The target is an EF-hand domain-containing protein from Neobacillus, or possibly one domain of it.

Target sequence: MIENNVLGFHKVCVYSLKMKPKEFVFIFAKNEQEANQFYKKTFQQMPMNCHEYYLDFKFTRGDGVISFREMRKEFESFPAIAGYFRR

The binder, a nanobody, starts as: QVQLQESGGGLVQAGGSLRLSCTASGRTFSIGLSGWFRQAPGKEREFVATVNWDGDSTDYADSVKGRFTISRDNAKNTVYLQMNSLKPEDTAVYYCAAFLDFASGSRGNGGYWGQGTQVTVSS

Modelled complex:
Amino acid sequence: MIENNVLGFHKVCVYSLKMKPKEFVFIFAKNEQEANQFYKKTFQQMPMNCHEYYLDFKFTRGDGVISFREMRKEFESFPAIAGYFRR
Amino acid sequence: QVQLQESGGGLVQAGGSLRLSCTASGRTFSIGLSGWFRQAPGKEREFVATVNWDGDSTDYADSVKGRFTISRDNAKNTVYLQMNSLKPEDTAVYYCAAFLDFASGSRGNGGYWGQGTQVTVSS
Repeated sequence: MIENNVLGFHKVCVYSLKMKPKEFVFIFAKNEQEANQFYKKTFQQMPMNCHEYYLDFKFTRGDGVISFREMRKEFESFPAIAGYFRR
Repeated sequence: QVQLQESGGGLVQAGGSLRLSCTASGRTFSIGLSGWFRQAPGKEREFVATVNWDGDSTDYADSVKGRFTISRDNAKNTVYLQMNSLKPEDTAVYYCAAFLDFASGSRGNGGYWGQGTQVTVSS
């Protein structure tokens, strides 16, 4: 049985949190407030901004192509850091 | 999988110095950002410092600025924390962390943590 606060993974989105002008961390969270809170708990600083990113954005991972939507399925709990990115 | 091993902790008198090391190992990984965090007894873990892969972007907690320096040696997959002018309030377990590039191929984990190394600063 799934508890109410874990009702359906469709509530979990991906957020881009700007650490510095060219550095970002991506976080899976249910909303922007949770993403910001998790970022602050991890880094003890507020991000410069936080934007919901599209789950169907595709990127190369290893030999293949994956989206954040597919990547999200690999996680057992949220919020979680999806990864770091630098332009 | 990425594994992180800290070393260099110990007991030191106030005003002294220590250098912590964190060596990353594993077959395939792409660490974009490395950091040090610390946790004192009865307190929540707090951020200390970060450095990116290229070494050209660093950040420090206000409480350690001017005293601590983070650096990295990519040939050795090692991150250092040089701690100078140590104070009793720096006493904590120090953890290194690695945050992977999101395209690294590491399933279900964007961040890794070491087991920690104890730093005790006596007056």

The target's site combines a strand running from Ile81 to Arg86, hydrophobic residues such as Phe26, Phe43 and Phe68, and charged ones such as Lys20, Glu23, Arg61 and Glu74. Numbering is sequential along each chain and follows no antibody scheme. All structures here are predicted, and the binding outcomes are computed from them rather than measured. Each design makes substitutions in the parent, the best nanobody so far.

What happens with Gly32 to Trp in CDR1, plus Asp101 to Tyr and Ser106 to Tyr in CDR3? Predicted binding is far weaker. The original residues only graze the target's Tyr84 or Arg61, and the new design cannot be placed reliably. Three bulky rings may be too much to accommodate.

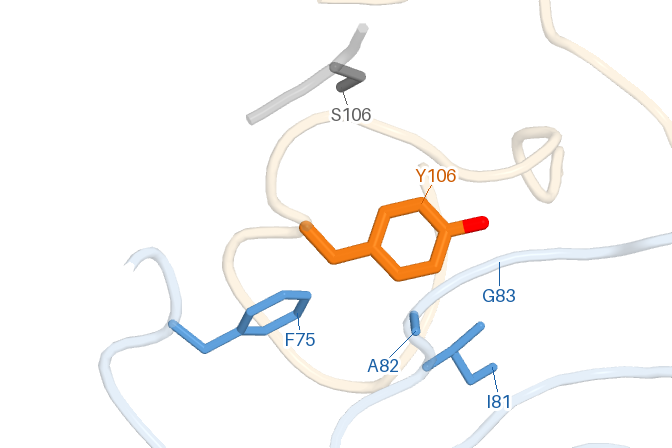
Ser106 to Tyr is overlaid on the parent's pose with target Phe75 and Ile81 to Gly83, showing the old side chain in gray, the new in orange and target residues in blue. Only one of the repeated predictions is pictured each time, with dashes for its possible hydrogen bonds; the text follows the consensus of the predictions, so the two can differ.

How does a design with Ser57 to Lys, Phe99 to Gln and Gly105 to Glu fare? It is predicted to impair binding severely. In the parent, Ser57 of CDR2 hydrogen-bonds to the target's Lys20 and Glu23, while Phe99 of CDR3 rests against target Thr42, Phe43 and Ile81. No dependable pose emerges, perhaps because polar glutamine suits that largely hydrophobic patch poorly.

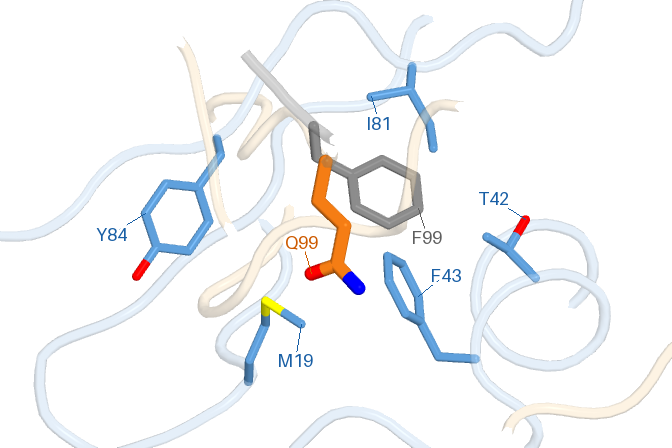
Phe99 to Gln is overlaid on the parent's pose with target Thr42, Phe43 and Ile81.

What about Ser57 to Gly with Phe99 to Met? This pair is predicted to be very damaging, and its placement is uncertain. Methionine is hydrophobic but lacks the flat ring, and glycine has no hydroxyl to offer the target's Lys20 and Glu23. Either loss could be responsible.

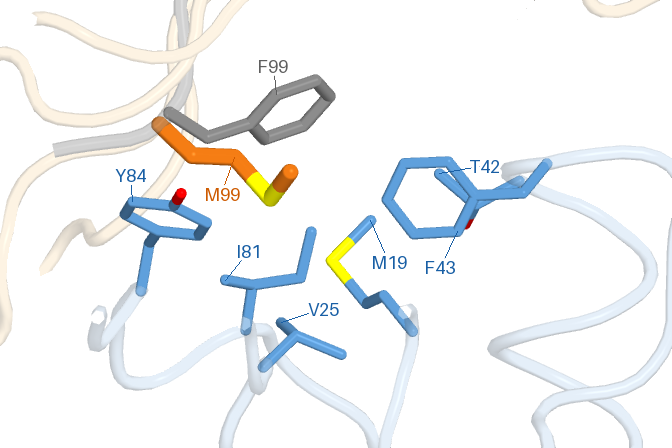
Phe99 to Met is shown with target Thr42, Phe43 and Ile81.

What follows from Leu33 to Ile and Ser57 to Arg? Predicted binding falls sharply, with no trustworthy pose. The parent's Leu33, in CDR1, lies against the target's Met19 and Tyr84. Isoleucine branches closer to the backbone, and arginine may be too long for serine's place beside target Lys20.

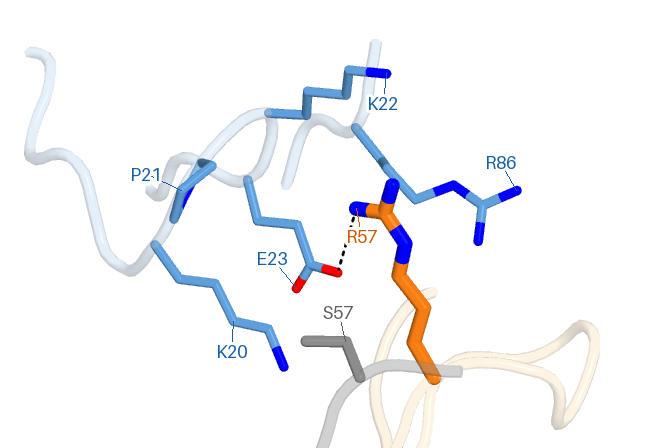
Ser57 to Arg is shown with target Lys20 and Glu23.

How do Asp59 to Asn, Gly105 to Leu and Arg107 to His affect the design? Together they are predicted to impair binding greatly. Asn59, in CDR2, loses aspartate's hydrogen bond to the target's Gln45 and its close fit against Lys20. His107, in CDR3, gives up the salt bridge to target Glu74. Leu105 gains contact with target Arg61, apparently too little to compensate.

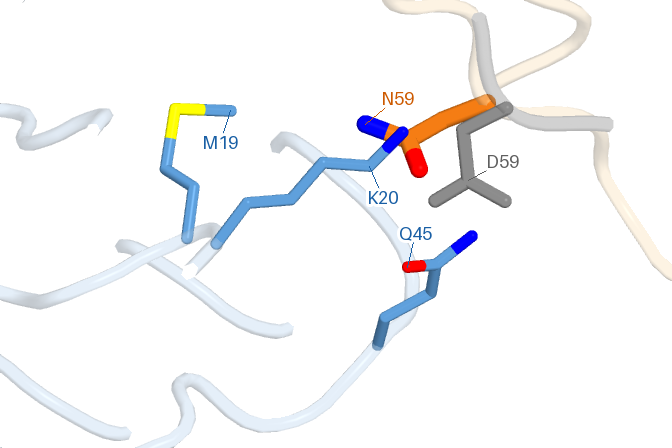
Asp59 to Asn is shown with target Lys20 and Gln45.

What is the effect of Gly32 to Pro with Gly110 to Asp? Predicted binding is much weaker, and the pose is unresolved. The parent's Gly110, in CDR3, makes a backbone hydrogen bond with the target's Ile81. A charge may be unwelcome on that nonpolar surface, or proline may distort CDR1.

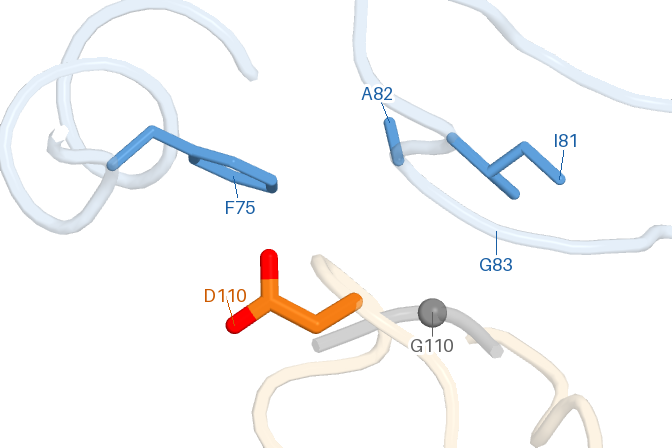
Gly110 to Asp is shown with target Phe75, Ile81 and Ala82.

And Gly32 to Trp, Asp59 to Gly and Phe99 to Ile? The combination is predicted to be highly damaging, leaving no credible pose. It removes both the side chain that bonds to the target's Gln45 and the ring that meets its Phe43, so the cause cannot be singled out.

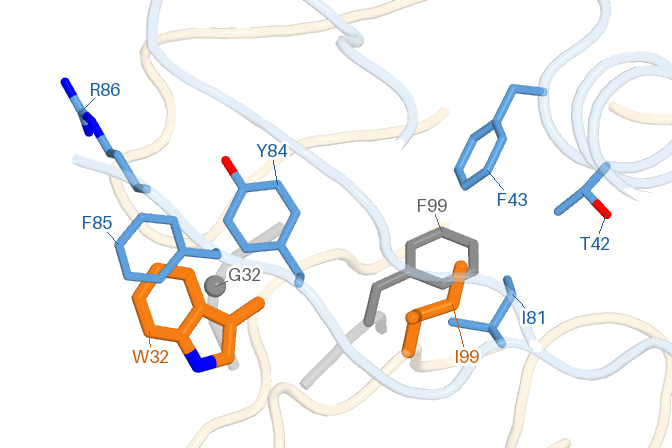
Phe99 to Ile and Gly32 to Trp are shown with target Phe43, Ile81 and Tyr84.

Where do Asn52 to Ile, Asp56 to Glu and Phe99 to Arg lead? Predicted binding drops steeply, again without a reliable pose. In the parent's CDR2, Asn52 makes only glancing contacts, while Asp56 forms a salt bridge with the target's Arg86. Glutamate preserves that charge, so the charge introduced at hydrophobic position 99 is the likelier suspect.

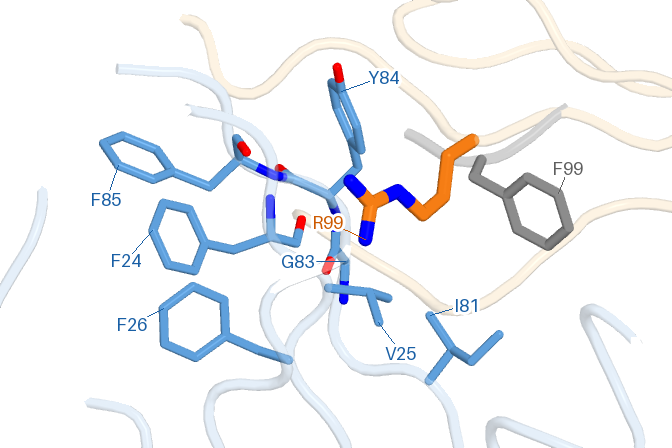
Phe99 to Arg is overlaid on the parent's pose with target Phe26, Ile81 and Tyr84.

What do Leu100 to Phe and Arg107 to Lys do? They are predicted to impair binding. Position 100 keeps its backbone hydrogen bond with the target's Tyr84. Lysine, though still positive, hardly reaches target Glu74, which suggests that charge alone does not secure this contact.

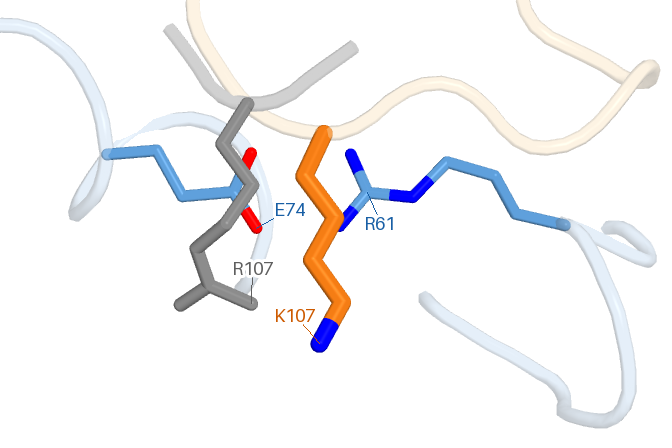
Arg107 to Lys is shown with target Arg61 and Glu74.

How does the design respond to Asp56 to Met, Phe102 to Tyr and Gly105 to Arg? Its predicted binding is far weaker. Met56 loses the salt bridge to the target's Arg86. Tyr102, in CDR3, stays in the pocket lined by target Phe26, Phe59 and Phe85 but loses Phe68, possibly because its hydroxyl fits poorly there. Arg105 picks up contact with target Gly62.

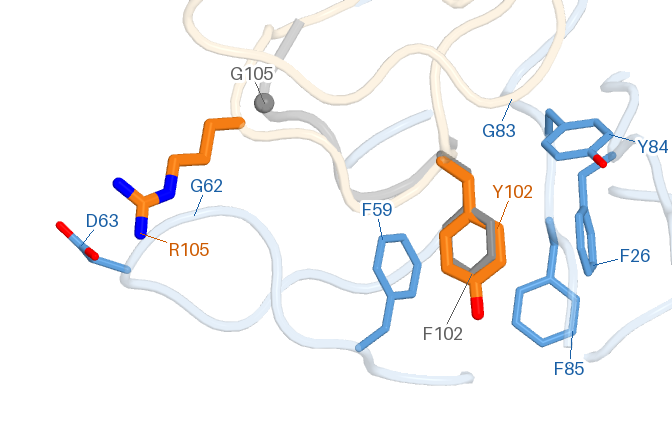
Phe102 to Tyr and Gly105 to Arg are shown with target Phe26, Phe59, Gly62 and Phe85.

What does Leu33 to Arg do on its own? It is predicted to be damaging. Arginine retains contact with the target's Met19 and Tyr84 and adds a salt bridge to Glu23. However, it brings positive charge near target Lys20, which loses its hydrogen bond to the nanobody's Ser57. The new salt bridge seems to cost more than it returns.

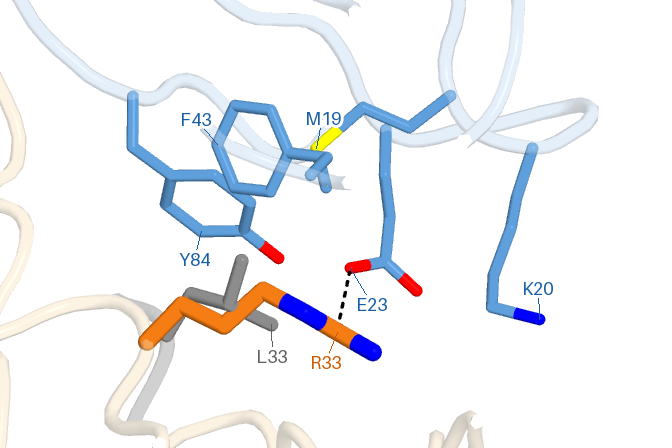
Leu33 to Arg is shown with target Met19, Lys20, Glu23 and Tyr84.

What comes of Ser106 to Gly, Gly110 to Thr and Gly111 to Ala? This set is predicted to improve binding, and it becomes the parent. Thr110 hydrogen-bonds to the backbone of the target's Ile81 and adds contact with Ala82, plausibly helped by having both a hydroxyl and a methyl group. Ala111 now brushes target Ile81, while position 106 still only skims Arg61. The gain belongs to the three together.

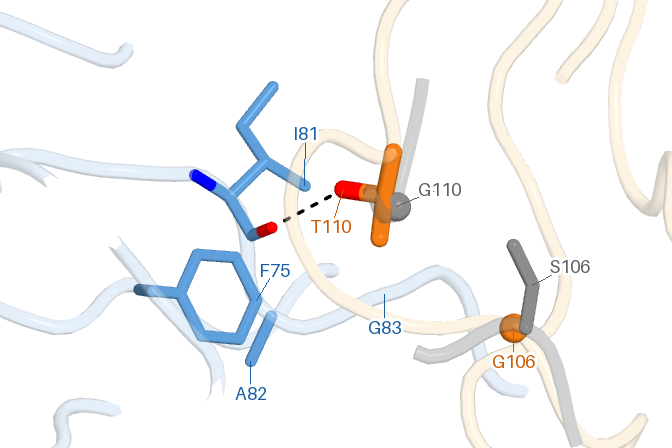
Gly110 to Thr and Ser106 to Gly are shown with target Phe75, Ile81 and Ala82.

How do Arg107 to Tyr and Gly108 to Ala compare with this parent? Predicted binding is much weaker. Tyrosine leaves the target's Glu74 and only grazes Phe75, while position 108 remains marginal to both. Lost contact with Glu74 may matter, as may the flexibility lost with glycine.

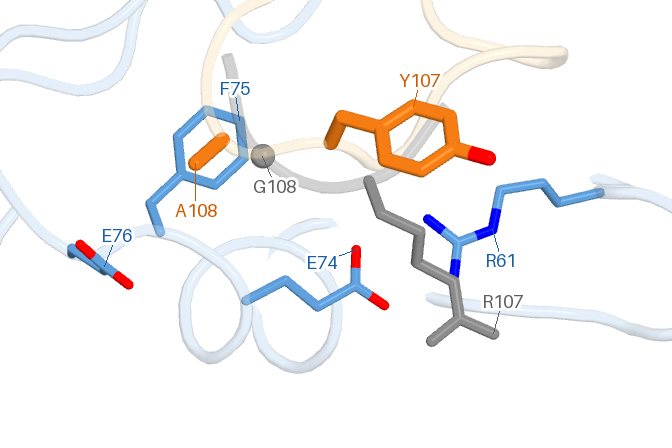
Arg107 to Tyr and Gly108 to Ala are shown with target Arg61, Glu74 and Phe75.

What about Leu33 to Gln with Gly105 to Pro? The pair is predicted to impair binding heavily, and no convincing pose is found. Glutamine puts a polar group where leucine met the target's Met19 and Tyr84, and proline may restrict the CDR3 backbone near target Arg61.

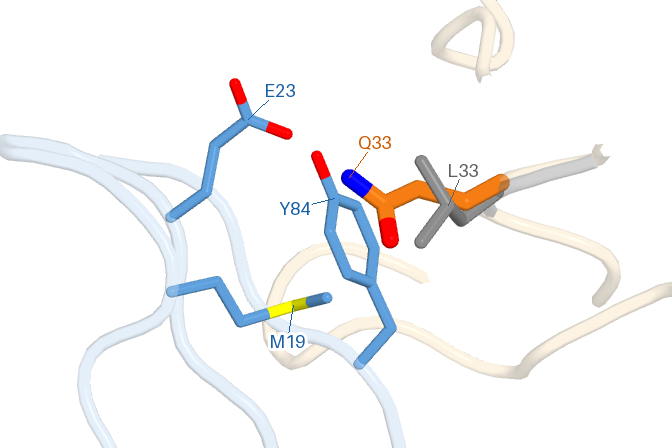
Leu33 to Gln is overlaid on the parent's pose with target Met19, Glu23 and Tyr84.

What results from Ala103 to His and Arg107 to Glu? They are predicted to be tolerated, with little net change, so the parent stays. His103 gains a hydrogen bond to the backbone of the target's Thr60, while the nanobody's Phe102 slips away from target Phe68. Glu107 loses the salt bridge but lies against target Glu74 and no longer sets a like charge beside Arg61. These effects may offset one another.

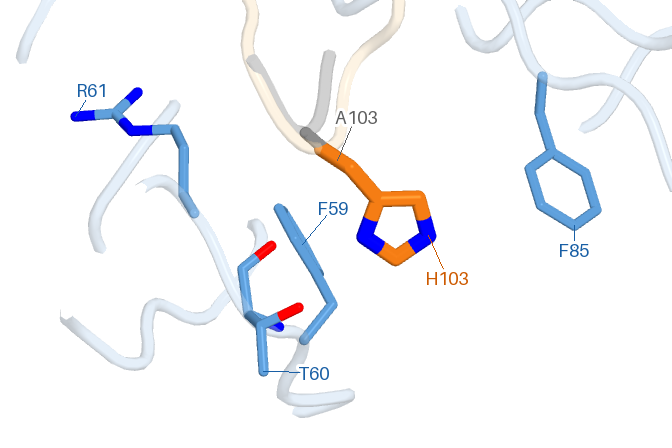
Ala103 to His is shown with target Phe59, Thr60 and Arg61.

How do Phe102 to Leu and Ala103 to Asp fare? Predicted binding is stronger, and both are carried forward. Leucine keeps the backbone bond to the target's Tyr84 and the contacts with Phe26, Phe59, Phe68 and Gly83, trading Phe85 for Met71 and Ala82. Its branched shape may fit the pocket better, although Asp103, loosely beside target Arg61, could also contribute.

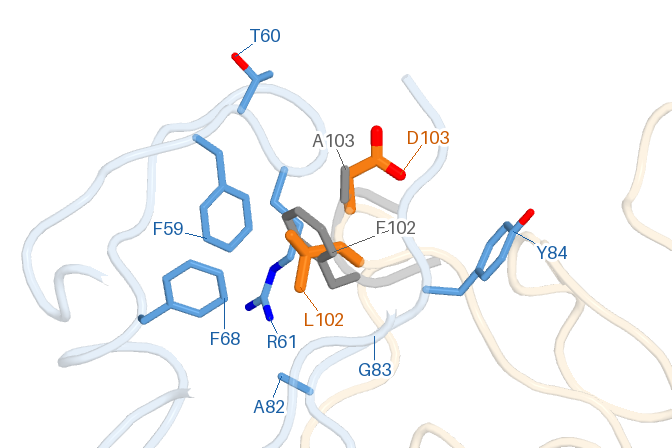
Phe102 to Leu and Ala103 to Asp are shown with target Phe59, Arg61, Phe68 and Ala82.

What happens with Leu33 to Ile and Leu102 to Thr? They are predicted to be severely damaging. Ile33 preserves the contacts with the target's Met19 and Tyr84. Thr102 keeps its backbone bond but loses target Phe59, Phe68, Met71 and Ala82, so an underfilled pocket is the likelier explanation.

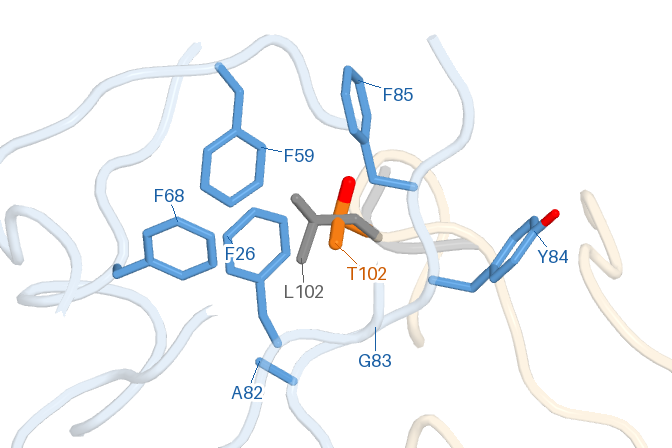
Leu102 to Thr is shown with target Phe26, Phe59, Phe68 and Ala82.

What is the effect of Asp101 to Met alone? It is predicted to be advantageous and joins the parent. Aspartate only skims the target's Gly83 and Tyr84, whereas methionine settles against Tyr84. A flexible, nonpolar side chain probably suits that ring better than a short, charged one.

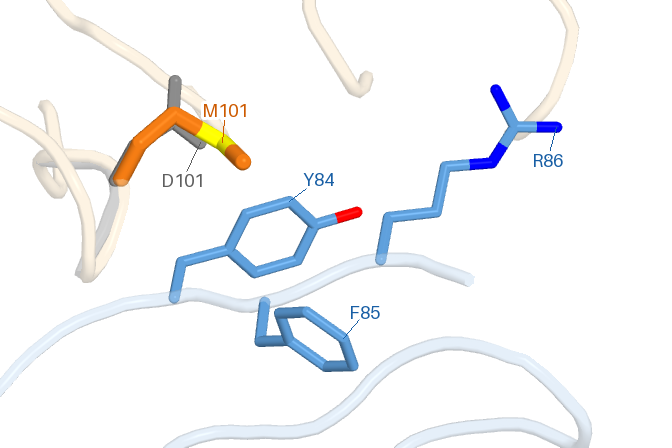
Asp101 to Met is shown with target Tyr84, Phe85 and Arg86.

And Thr58 to Trp, Asn109 to Ile and Thr110 to Val? Predicted binding is far weaker. Trp58 keeps its backbone bond to the target's Lys20, and Ile109 loses asparagine's faint touch on target Phe75. Val110 lies against target Ile81 and Ala82 but loses the hydrogen bond to Ile81. Elsewhere, contacts around target Phe43 rearrange, and the nanobody's Phe47 and Asp59 loosen from target Gln45 and Lys20, respectively, suggesting a wider shift.

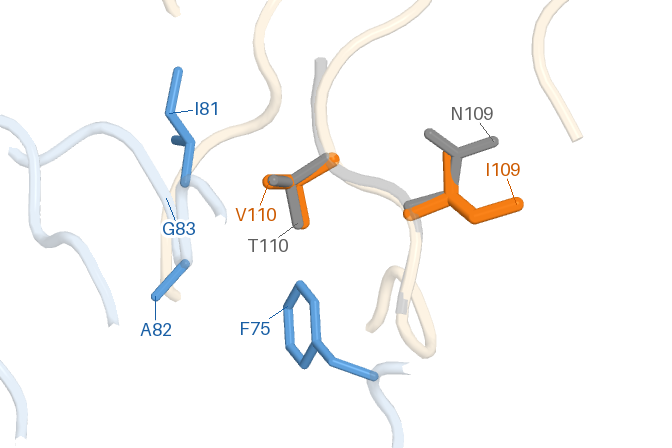
Thr110 to Val and Asn109 to Ile are shown with target Phe75, Ile81 and Ala82.

The best design overall carries Asp101 to Met, Phe102 to Leu, Ala103 to Asp, Ser106 to Gly, Gly110 to Thr and Gly111 to Ala, all in CDR3. Its predicted binding is far stronger than that of the starting design, and its interface is modelled with confidence. In that model, the backbones of Asp103 and Gly106 also hydrogen-bond to the target's Gly62 and Arg61, respectively.

Its sequence is: QVQLQESGGGLVQAGGSLRLSCTASGRTFSIGLSGWFRQAPGKEREFVATVNWDGDSTDYADSVKGRFTISRDNAKNTVYLQMNSLKPEDTAVYYCAAFLMLDSGGRGNTAYWGQGTQVTVSS

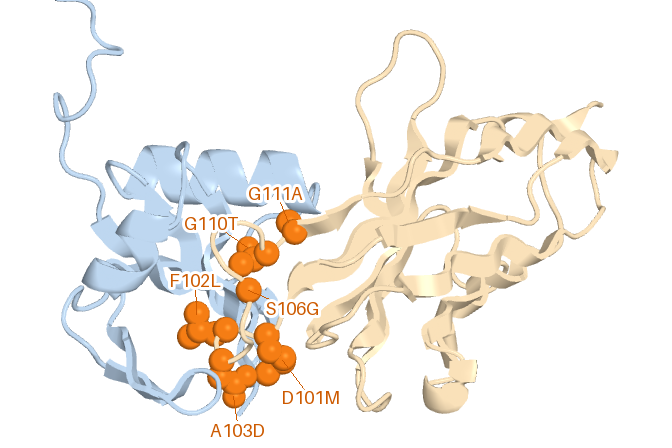
The final complex shows the target in pale blue and the nanobody in pale orange, with side chains that differ from the start as orange spheres.

The predictions favor a CDR3 that bonds to the target's strand, at Tyr84 through the backbones of positions 100 and 102 and at Ile81 through Thr110. Hydrophobic side chains support these bonds: Phe99 against target Phe43 and Ile81, Met101 and CDR1's Leu33 against target Tyr84, and Leu102 in the pocket around target Phe26, Phe59 and Phe68. Framework residues Phe37, Arg45 and Phe47 cover the target's stretch from Lys41 to Gln45.

In CDR2, the favored residues are small and polar: Asp54 and Asp56 for the target's Arg86, Ser57 for its Lys20 and Glu23, and Asp59 for its Lys20 and Gln45. Position 107 does best when it stays in contact with target Glu74, though the salt bridge itself is not indispensable.

The predictions disfavor positive charge at position 33. With less certainty, since these substitutions came in groups, they also disfavor replacing Phe99 or Ser57, putting a polar side chain at 102, losing the hydrogen bond at 110, and swapping Gly32 or Gly105 for larger or more rigid residues.